# Building a minibinder around a loop leucine

A leucine on a loop of the target lay in the middle of this binding site, with both helices of a 69-residue minibinder gathered around it. The target was a DUF6504 domain-containing protein from Candidatus Hakubella thermalkaliphila, possibly just one domain of it. Every structure and outcome here is a computational prediction, and none comes from an assay.

Target sequence: MGVALDLRRFVMGELIAENIEVTFEQRIGGKLPLAFRWRGEGYEIQKVLEVWEEHGLGKAPLRRPHWWQRRHRVHYIVKLEDGETYEIYWDRGSKKKDWTLLKRI

Starting binder: QLSPAELIRLVRENNRREFREALRRWRRRNPGGGASPEAERRQIAKLRSDLRSSYREFLRALRRALAAQ

Structure prediction before any mutation:
């Protein structure tokens, strides 16, 4: 059941891929997103359903990157108070630490 | 029931459609390529990067599903 749900998100949903401003609580081991602003509107996060880190983006096969050159994105599946579910991420390795609203699920 | 190969084809087709739709929506919000042609190039690169990331995550999820059988 959970495996089938995971796969459906890859063929359903809307790609957004826009920068957002996230309000988060800094915790040991990571950030806990609490809310975000998108296109001037505020959204409150009810709960985080999943968290994972993404490593080893596409350039590695040509040479071995140093550990600091690997892109480290932290992804969250968040359920909002309005009932909608989104995937958001931030890039731990980027200078700006921007957050992205990736897709609506 | 779809085979892994058929599911991969569906995801790739979905990703192509999502790329076109997202870029179309961005262009509507940013007539004339936004502030510059570089802004559009940056957006295209971001869309491609984000879809590649999502596709890799799909492959990981597919492998997990197959291993559980």
């Amino acid at each position: 059941m959970g495996v089938a749900l995971d796969l459906r998100r890859f063929v359903m949903g809307e790609l957004i891929a826009e920068n957002i401003e996230v309000t988060f609580e800094q915790r040991i081991g990571g950030k806990l997103p609490l809310a975000f602003r998108w296109r001037g509107e505020g959204y409150e996060i009810q709960k985080v359903l999943e968290v994972w880190e993404e490593h080893g983006l596409g350039k590695a096969p040509l040479r071995r990157p140093h550990w600091w050159q690997r892109r480290h994105r932290v992804h969250y599946i968040v359920k909002l108070e309005d009932g909608e579910t989104y995937e958001i991420y931030w890039d731990r390795g980027s200078k700006k630490k921007d957050w992205t609203l990736l897709k609506r699920i | 029931q779809l085979s892994p190969a058929e599911l991969i084809r569906l995801v790739r087709e979905n990703n192509r459609r999502e790329f076109r739709e997202a870029l179309r929506r961005w262009r509507r919000r940013n007539p004339g390529g936004g502030a510059s042609p570089e802004a559009e190039r940056r957006q295209i690169a971001k869309l491609r990067s984000d879809l590649r990331s999502s596709y890799r995550e799909f492959l990981r999820a597919l492998r997990r599903a197959l291993a559980a059988q």

That leucine was the target's Leu15. To one side lay a hydrophobic patch including Leu7, Phe10 and Val11, and to the other were strands carrying Ala17, Arg73, Tyr89 and Leu102. Each round made one substitution in the binder and compared it with the reference, the best design up to that point.

## Round 1: Phe58→Leu

Phe58, on the binder's second helix, rested against the target's Leu7 and Phe10. With leucine introduced, predicted affinity fell sharply, and the starting design remained the reference.

Leu58 kept Leu7 but traded Phe10 for Val11, while the first helix lost contacts with the target's Phe10, Val11 and Leu15. The broad aromatic ring probably filled this patch in a way the smaller leucine could not.

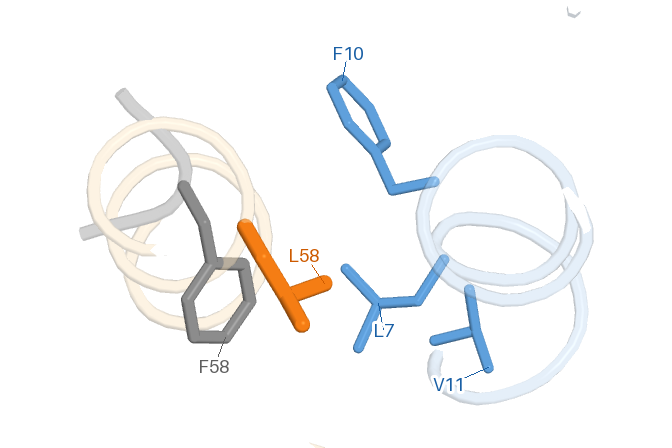
Phe58→Leu beside the target's Leu7, Phe10 and Val11, with the old side chain in gray, the new one in orange and target residues in blue. In every panel, a dashed line is a polar contact in that particular model; only those that persist from model to model count as bonds in the text.

## Round 2: Ala22→Phe

Ala22, on the first helix, touched the target's Leu15. Phenylalanine here was a probable impairment, and a large one, so it was dropped.

The variant could not be placed reliably on the target. Where a methyl group already reached Leu15, a ring likely had no room.

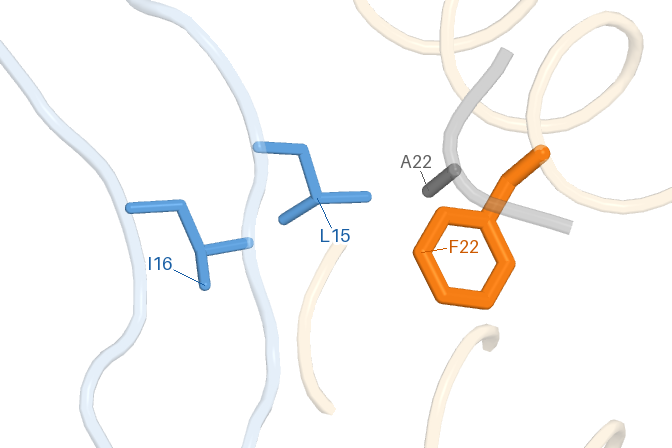
Ala22→Phe with the target's Leu15 and Ile16.

## Round 3: Asp50→Val

Asp50, on the second helix, formed a salt bridge with the target's Arg73, hydrogen-bonded to Tyr89 and lay against Tyr89 and Leu102. Compared with the reference, the valine variant was predicted to bind better, and it became the new reference.

Val50 kept only the packing with Tyr89 and Leu102. The binder shifted, bringing its Gln1 against the target's Gly2, Val3 and Ala4 and giving up some contacts around Phe10. Burying a carboxylate among hydrophobic neighbours may have cost more than its polar bonds repaid, though the shift could also have contributed.

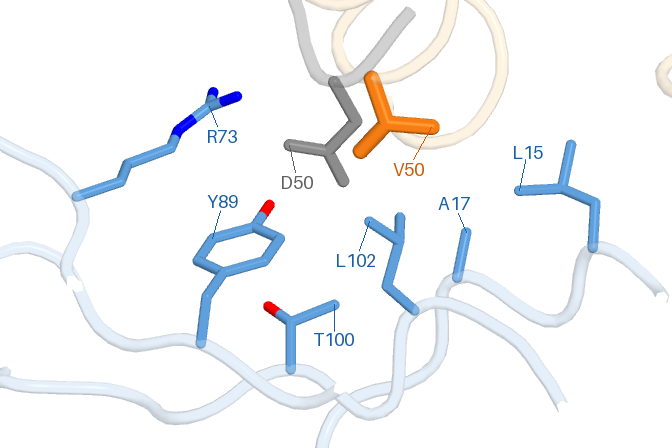
Asp50→Val among target residues including Arg73, Tyr89 and Leu102.

## Round 4: Ser53→Asp

Ser53, on the second helix, hydrogen-bonded to the target's Glu54 and Arg73. Following the change to aspartate, the complex showed essentially unchanged predicted binding, and serine stayed.

Asp53 made a salt bridge with Arg73, but the bond to Glu54 disappeared, as did the contact between the binder's Val50 and Tyr89. Gains and losses plausibly cancelled.

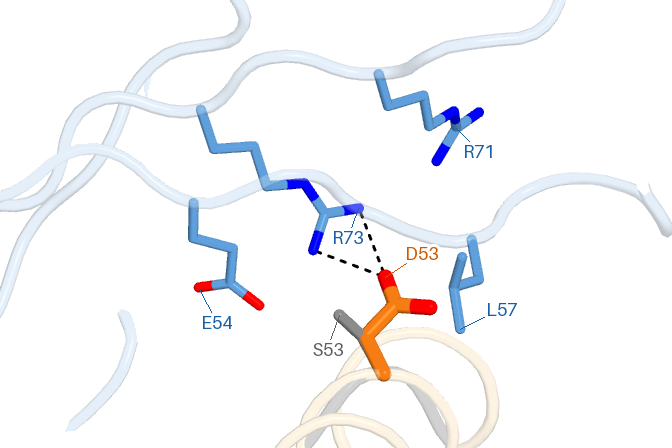
Ser53→Asp near the target's Glu54, Leu57, Arg71 and Arg73.

## Round 5: Leu66→Asp

Leu66, near the end of the second helix, only grazed the target's Val3. With aspartate in its place, computed affinity held steady, and the reference was kept.

Asp66 was just as marginal a contact, with small rearrangements elsewhere. The position was probably exposed enough to accept a charge.

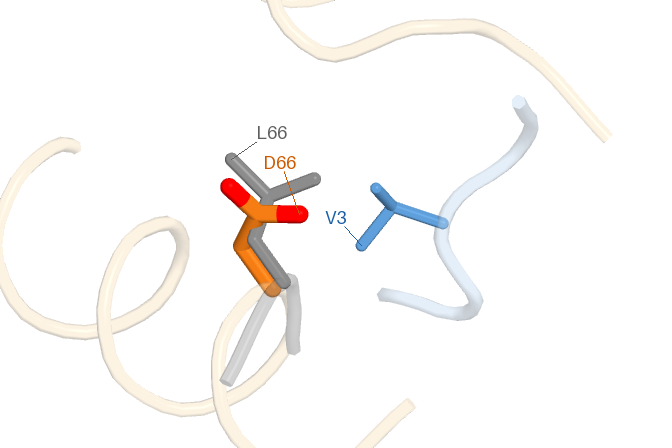
Leu66→Asp beside the target's Val3.

## Round 6: Arg24→Ala

Arg24, on the first helix, had no lasting contact with the target. Alanine was a probable wash and was not carried forward.

Ala24 did not engage the target either, suggesting that this side chain lay outside the interface.

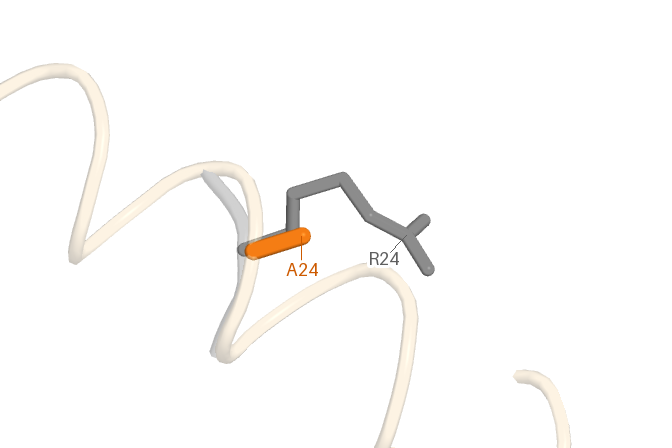
Arg24→Ala, with no target residue close enough to be drawn.

## Round 7: Glu57→Ala

Glu57, on the second helix, lay against the target's Glu54, close to a like charge. Set against the reference, the alanine variant was predicted to be worse and was discarded.

Ala57 merely brushed Phe10. Removing a repulsion should help on its own, so the contacts do not fully explain this. Perhaps the acid offered useful packing, or attraction to the target's Arg73.

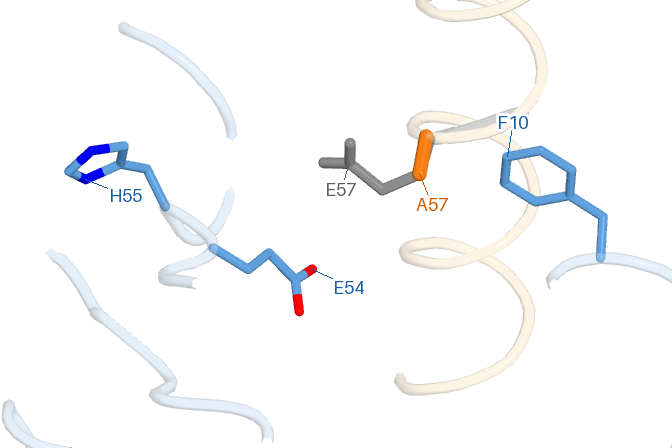
Glu57→Ala with the target's Phe10, Glu54 and His55.

## Round 8: Leu2→Tyr

Leu2, in the binder's N-terminal loop, made a backbone-to-backbone hydrogen bond with the target's Val3. After the switch to tyrosine, modelled binding was much the same, and leucine was retained.

Tyr2 made the same bond. Because it ran through the main chain, the side chain probably mattered little.

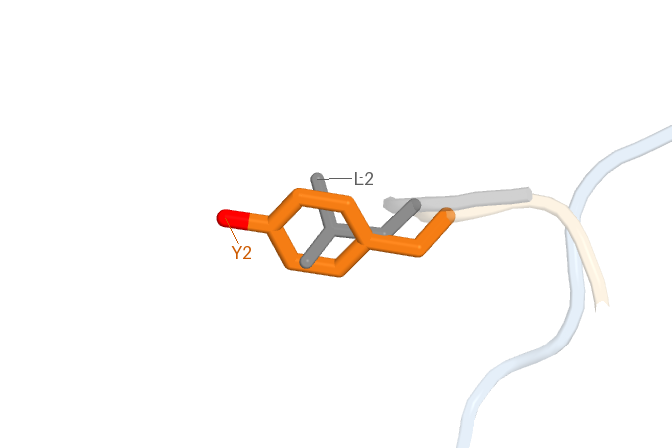
Leu2→Tyr, with no target residue near enough to appear.

## Round 9: Gln43→Tyr

Gln43, on the second helix, hydrogen-bonded to the backbone of the target's Ala17. With tyrosine introduced, predicted affinity rose, and Tyr43 joined Val50 in the reference.

Tyr43 bonded to the backbone of Ile16 instead and lay against Ala17. The likely advantage was that tyrosine could do both jobs, offering a hydroxyl to the backbone and a ring to the nonpolar surface.

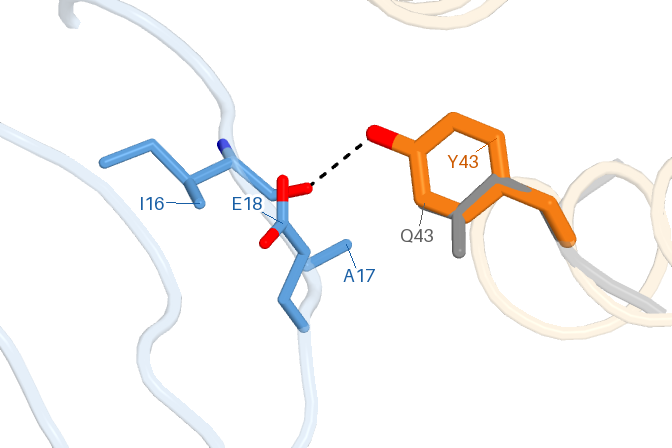
Gln43→Tyr alongside the target's Ile16, Ala17 and Glu18.

## Round 10: Leu47→Met

Leu47, on the second helix, pressed against the target's Leu15. Methionine came out as a probable wash, leaving the reference as it was.

Met47 preserved the Leu15 contact, and the binder's Leu10 picked up the target's Leu7. One hydrophobic side chain apparently stood in for another of similar size.

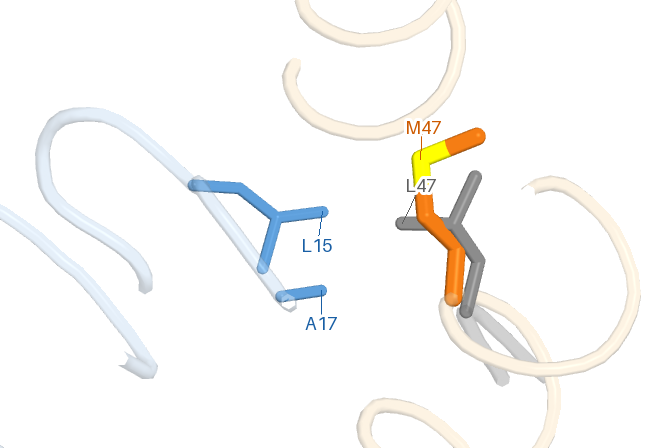
Leu47→Met with the target's Leu15 and Ala17.

## Round 11: Arg29→Thr

Arg29, on the first helix, formed a salt bridge with the target's Glu18 while lying against the like-charged Arg39. The threonine variant was predicted to be about equivalent to the reference and was not adopted.

Thr29 lost the salt bridge but hydrogen-bonded to Arg39 and stayed in contact with it. Shedding an attraction and a repulsion together may have left the balance unmoved.

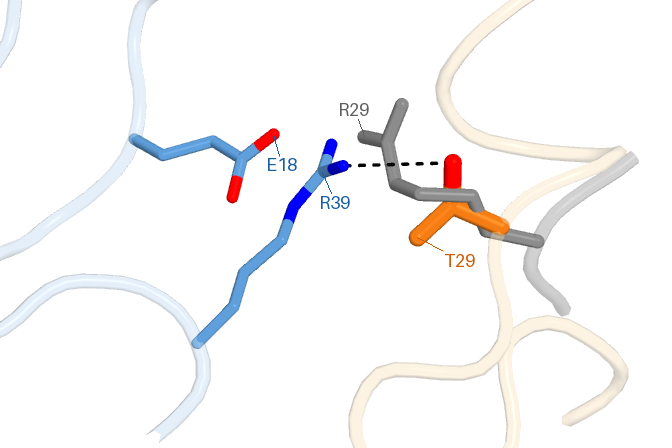
Arg29→Thr near the target's Glu18 and Arg39.

## Round 12: Ala22→Tyr

The binder's Ala22 still sat against the target's Leu15. Following the substitution to tyrosine, the complex showed severely impaired predicted binding, so alanine stayed.

As with phenylalanine, no dependable binding arrangement emerged. A hydroxyl would do nothing to relieve the suspected crowding.

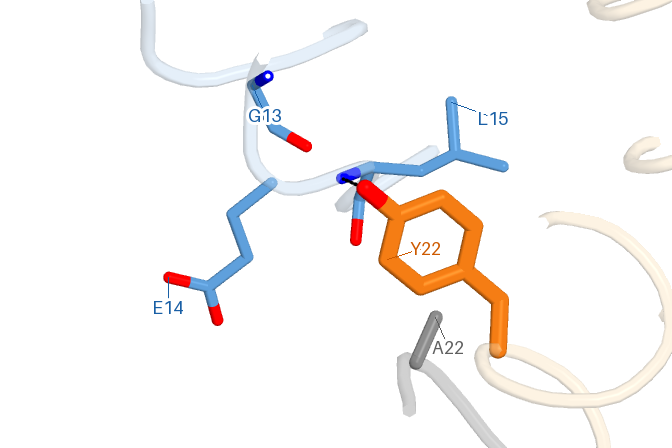
Ala22→Tyr beside the target's Gly13, Glu14 and Leu15.

## Round 13: Leu10→Trp

Leu10, on the first helix, made only glancing contact with the target's Leu7. With tryptophan there, computed affinity stayed about level, and the reference stood.

Trp10 settled against Leu7 and Val11. The contacts do not explain why this extra hydrophobic packing brought no clear gain.

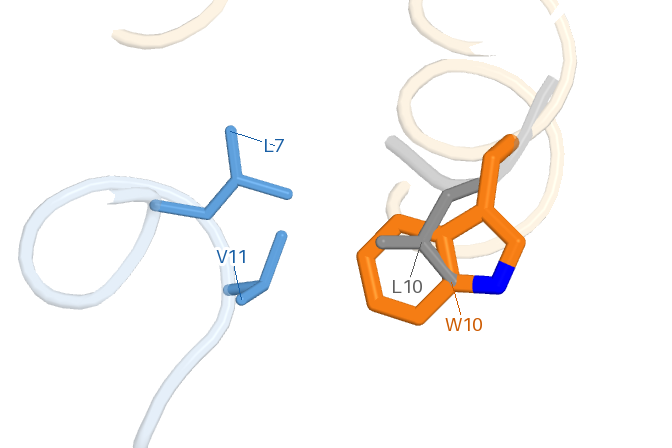
Leu10→Trp with the target's Leu7 and Val11.

## Round 14: Leu47→Gln

The binder's Leu47 leaned on the target's Leu15. Glutamine was a probable impairment of considerable size and was set aside.

Gln47 hardly reached Leu15 or Ala17, and the binder's Tyr43, Ser49 and Val50 lost contacts with Ala17, Arg73 and Tyr89, respectively. Since the similarly sized methionine had been tolerated, polarity was the likely problem.

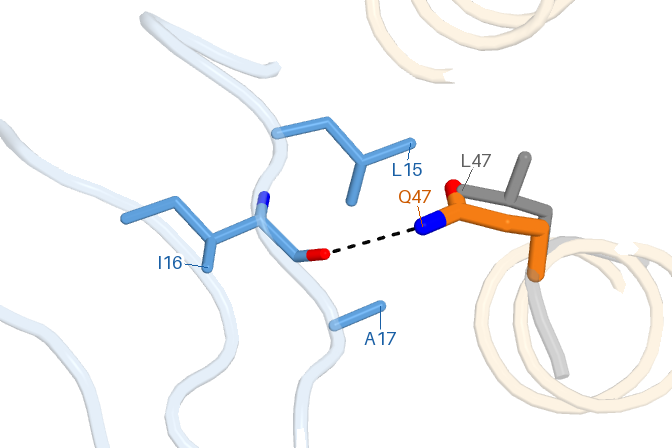
Leu47→Gln near the target's Leu15, Ile16 and Ala17.

## Round 15: Tyr43→Ser

The binder's Tyr43 bonded to the backbone of the target's Ile16 and touched Ala17. Relative to the reference, the serine variant was predicted to be far worse, and tyrosine was kept.

Ser43 had no persistent partner on the target. It still carried a hydroxyl, but was presumably too short to reach the backbone that both glutamine and tyrosine had found.

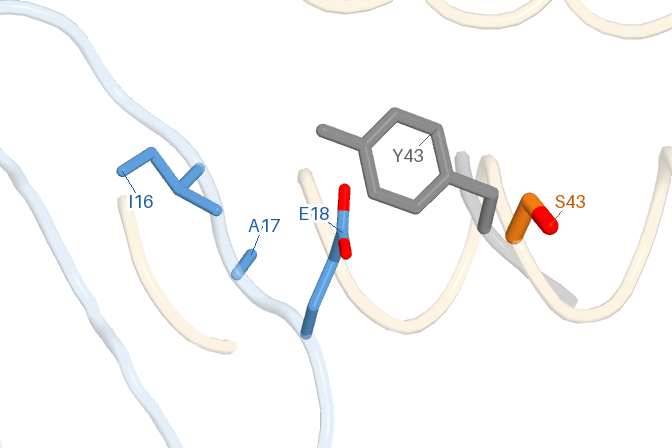
Tyr43→Ser with the target's Ile16, Ala17 and Glu18.

## Round 16: Glu57→Asp

In the current reference, the binder's Glu57 touched the target's Phe10 and like-charged Glu54, and hydrogen-bonded to the backbone of His55. Following the change to aspartate, the complex showed improved predicted binding, and Asp57 entered the reference.

Asp57 remained beside Glu54 and gave up Phe10 and His55, but formed a salt bridge with Arg73. The binder's Ser49 and Ser53 lost hydrogen bonds, and its Val50 exchanged Tyr89 for Ala17. The shorter acid probably placed its charge better for Arg73, a pairing that alanine could not have offered.

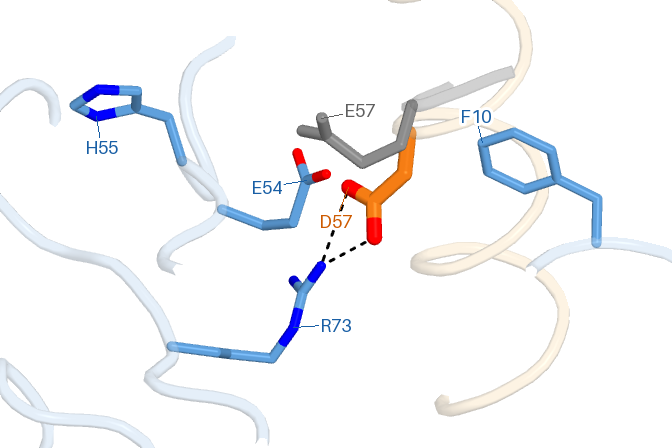
Glu57→Asp among the target's Phe10, Glu54, His55 and Arg73.

## Round 17: Ala22→Ile

The binder's Ala22 continued to meet the target's Leu15. With isoleucine introduced, predicted affinity dropped steeply, and the reference was unchanged.

The position of this variant on the target was again uncertain. Isoleucine is smaller than either aromatic residue, so the likely obstacle was added bulk in general, with or without a ring.

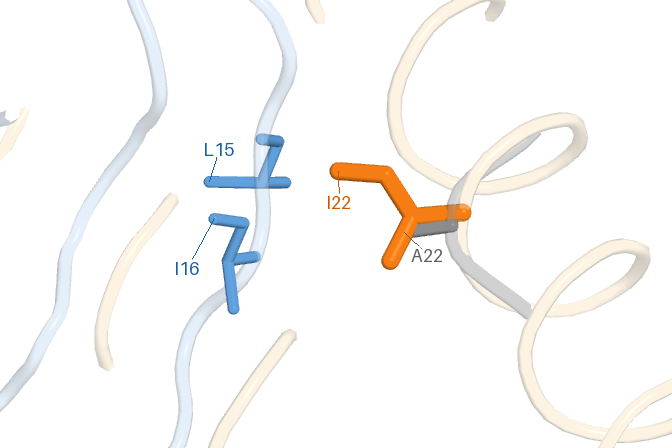
Ala22→Ile, laid onto the earlier design's pose, with the target's Leu15 and Ile16.

## Round 18: Lys46→Val

Lys46, on the second helix, lay along the target's Ala17 and Thr100 and hydrogen-bonded to Asn19 and Thr100. Valine was a probable impairment, by a wide margin, and was not kept.

Val46 just skimmed Ala17. The binder's Ser49, Val50 and Ser53 regained earlier contacts, but its Asp57 lost the salt bridge to Arg73. Lysine seemed to supply both a long chain for packing and an amine for hydrogen bonding, and valine had neither.

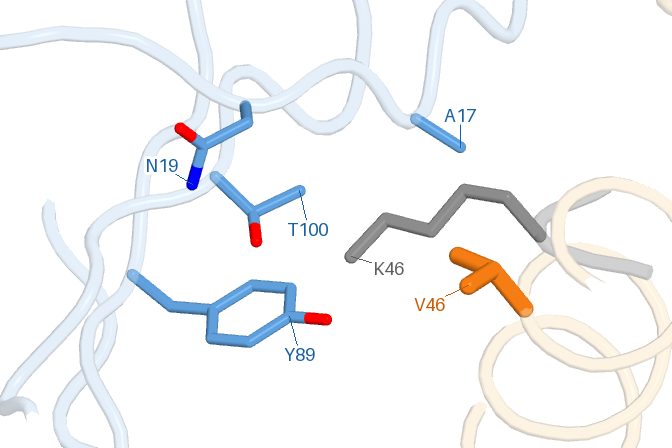
Lys46→Val near the target's Ala17, Asn19, Tyr89 and Thr100.

## Round 19: Leu47→Asp

The binder's Leu47 was still seated against the target's Leu15. The aspartate variant was predicted to be much worse than the reference, so leucine remained.

No trustworthy model of the complex resulted. Burying a charge against Leu15 would probably be costly, in keeping with the poor showing of glutamine and the tolerance of methionine.

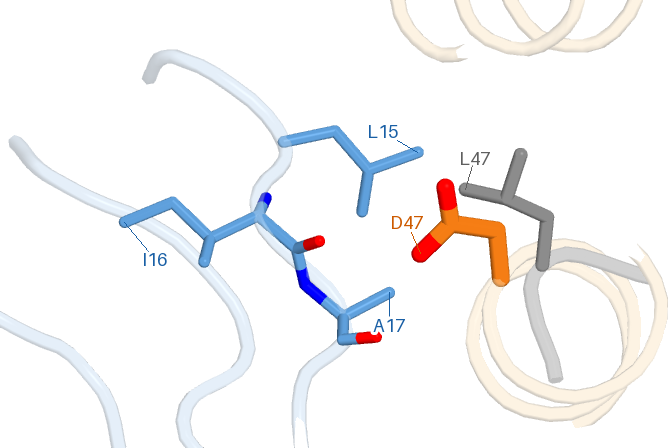
Leu47→Asp, laid onto the earlier design's pose, with the target's Leu15, Ile16 and Ala17.

## The resulting design

The best design overall carried Gln43→Tyr, Asp50→Val and Glu57→Asp. It was predicted to bind far better than the starting binder, and its interface was modelled with confidence.

Final binder: QLSPAELIRLVRENNRREFREALRRWRRRNPGGGASPEAERRYIAKLRSVLRSSYRDFLRALRRALAAQ

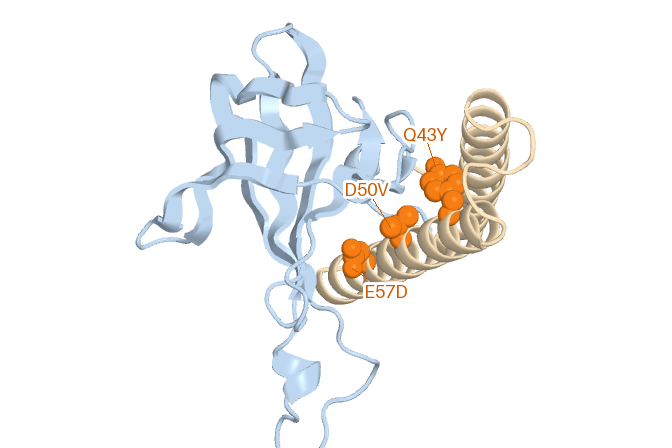
The whole final complex, with the target in pale blue, the binder in pale orange and the side chains that differ from the start as orange spheres.

## What this target wants from a binder

The predictions favored a close, nonpolar fit around the target's Leu15. That meant a small alanine at binder position 22 and leucine or methionine at 47. Bulk at 22 and polarity or charge at 47 were the things to avoid. The binder's Glu18, Arg25 and Leu51 also met Leu15, but were never varied. On the neighbouring patch of Leu7 and Phe10, binder position 58 did far better in the models with phenylalanine than with leucine.

Along the target's strands, the predictions preferred side chains with reach at binder positions 43 and 46: tyrosine to bond with the Ile16 backbone, and lysine to meet Asn19 and Thr100. Short replacements fared badly at both. Position 50 favored hydrophobic valine over aspartate beside the target's Leu102, while 57 favored aspartate, which paired with Arg73.

The substitutions tried at binder positions 2, 10, 24, 29, 53 and 66 made little predicted difference, even when they added packing or a salt bridge. A new contact was therefore no guarantee of a gain, and the predictions favored matching each side chain's size and polarity to its place on the target.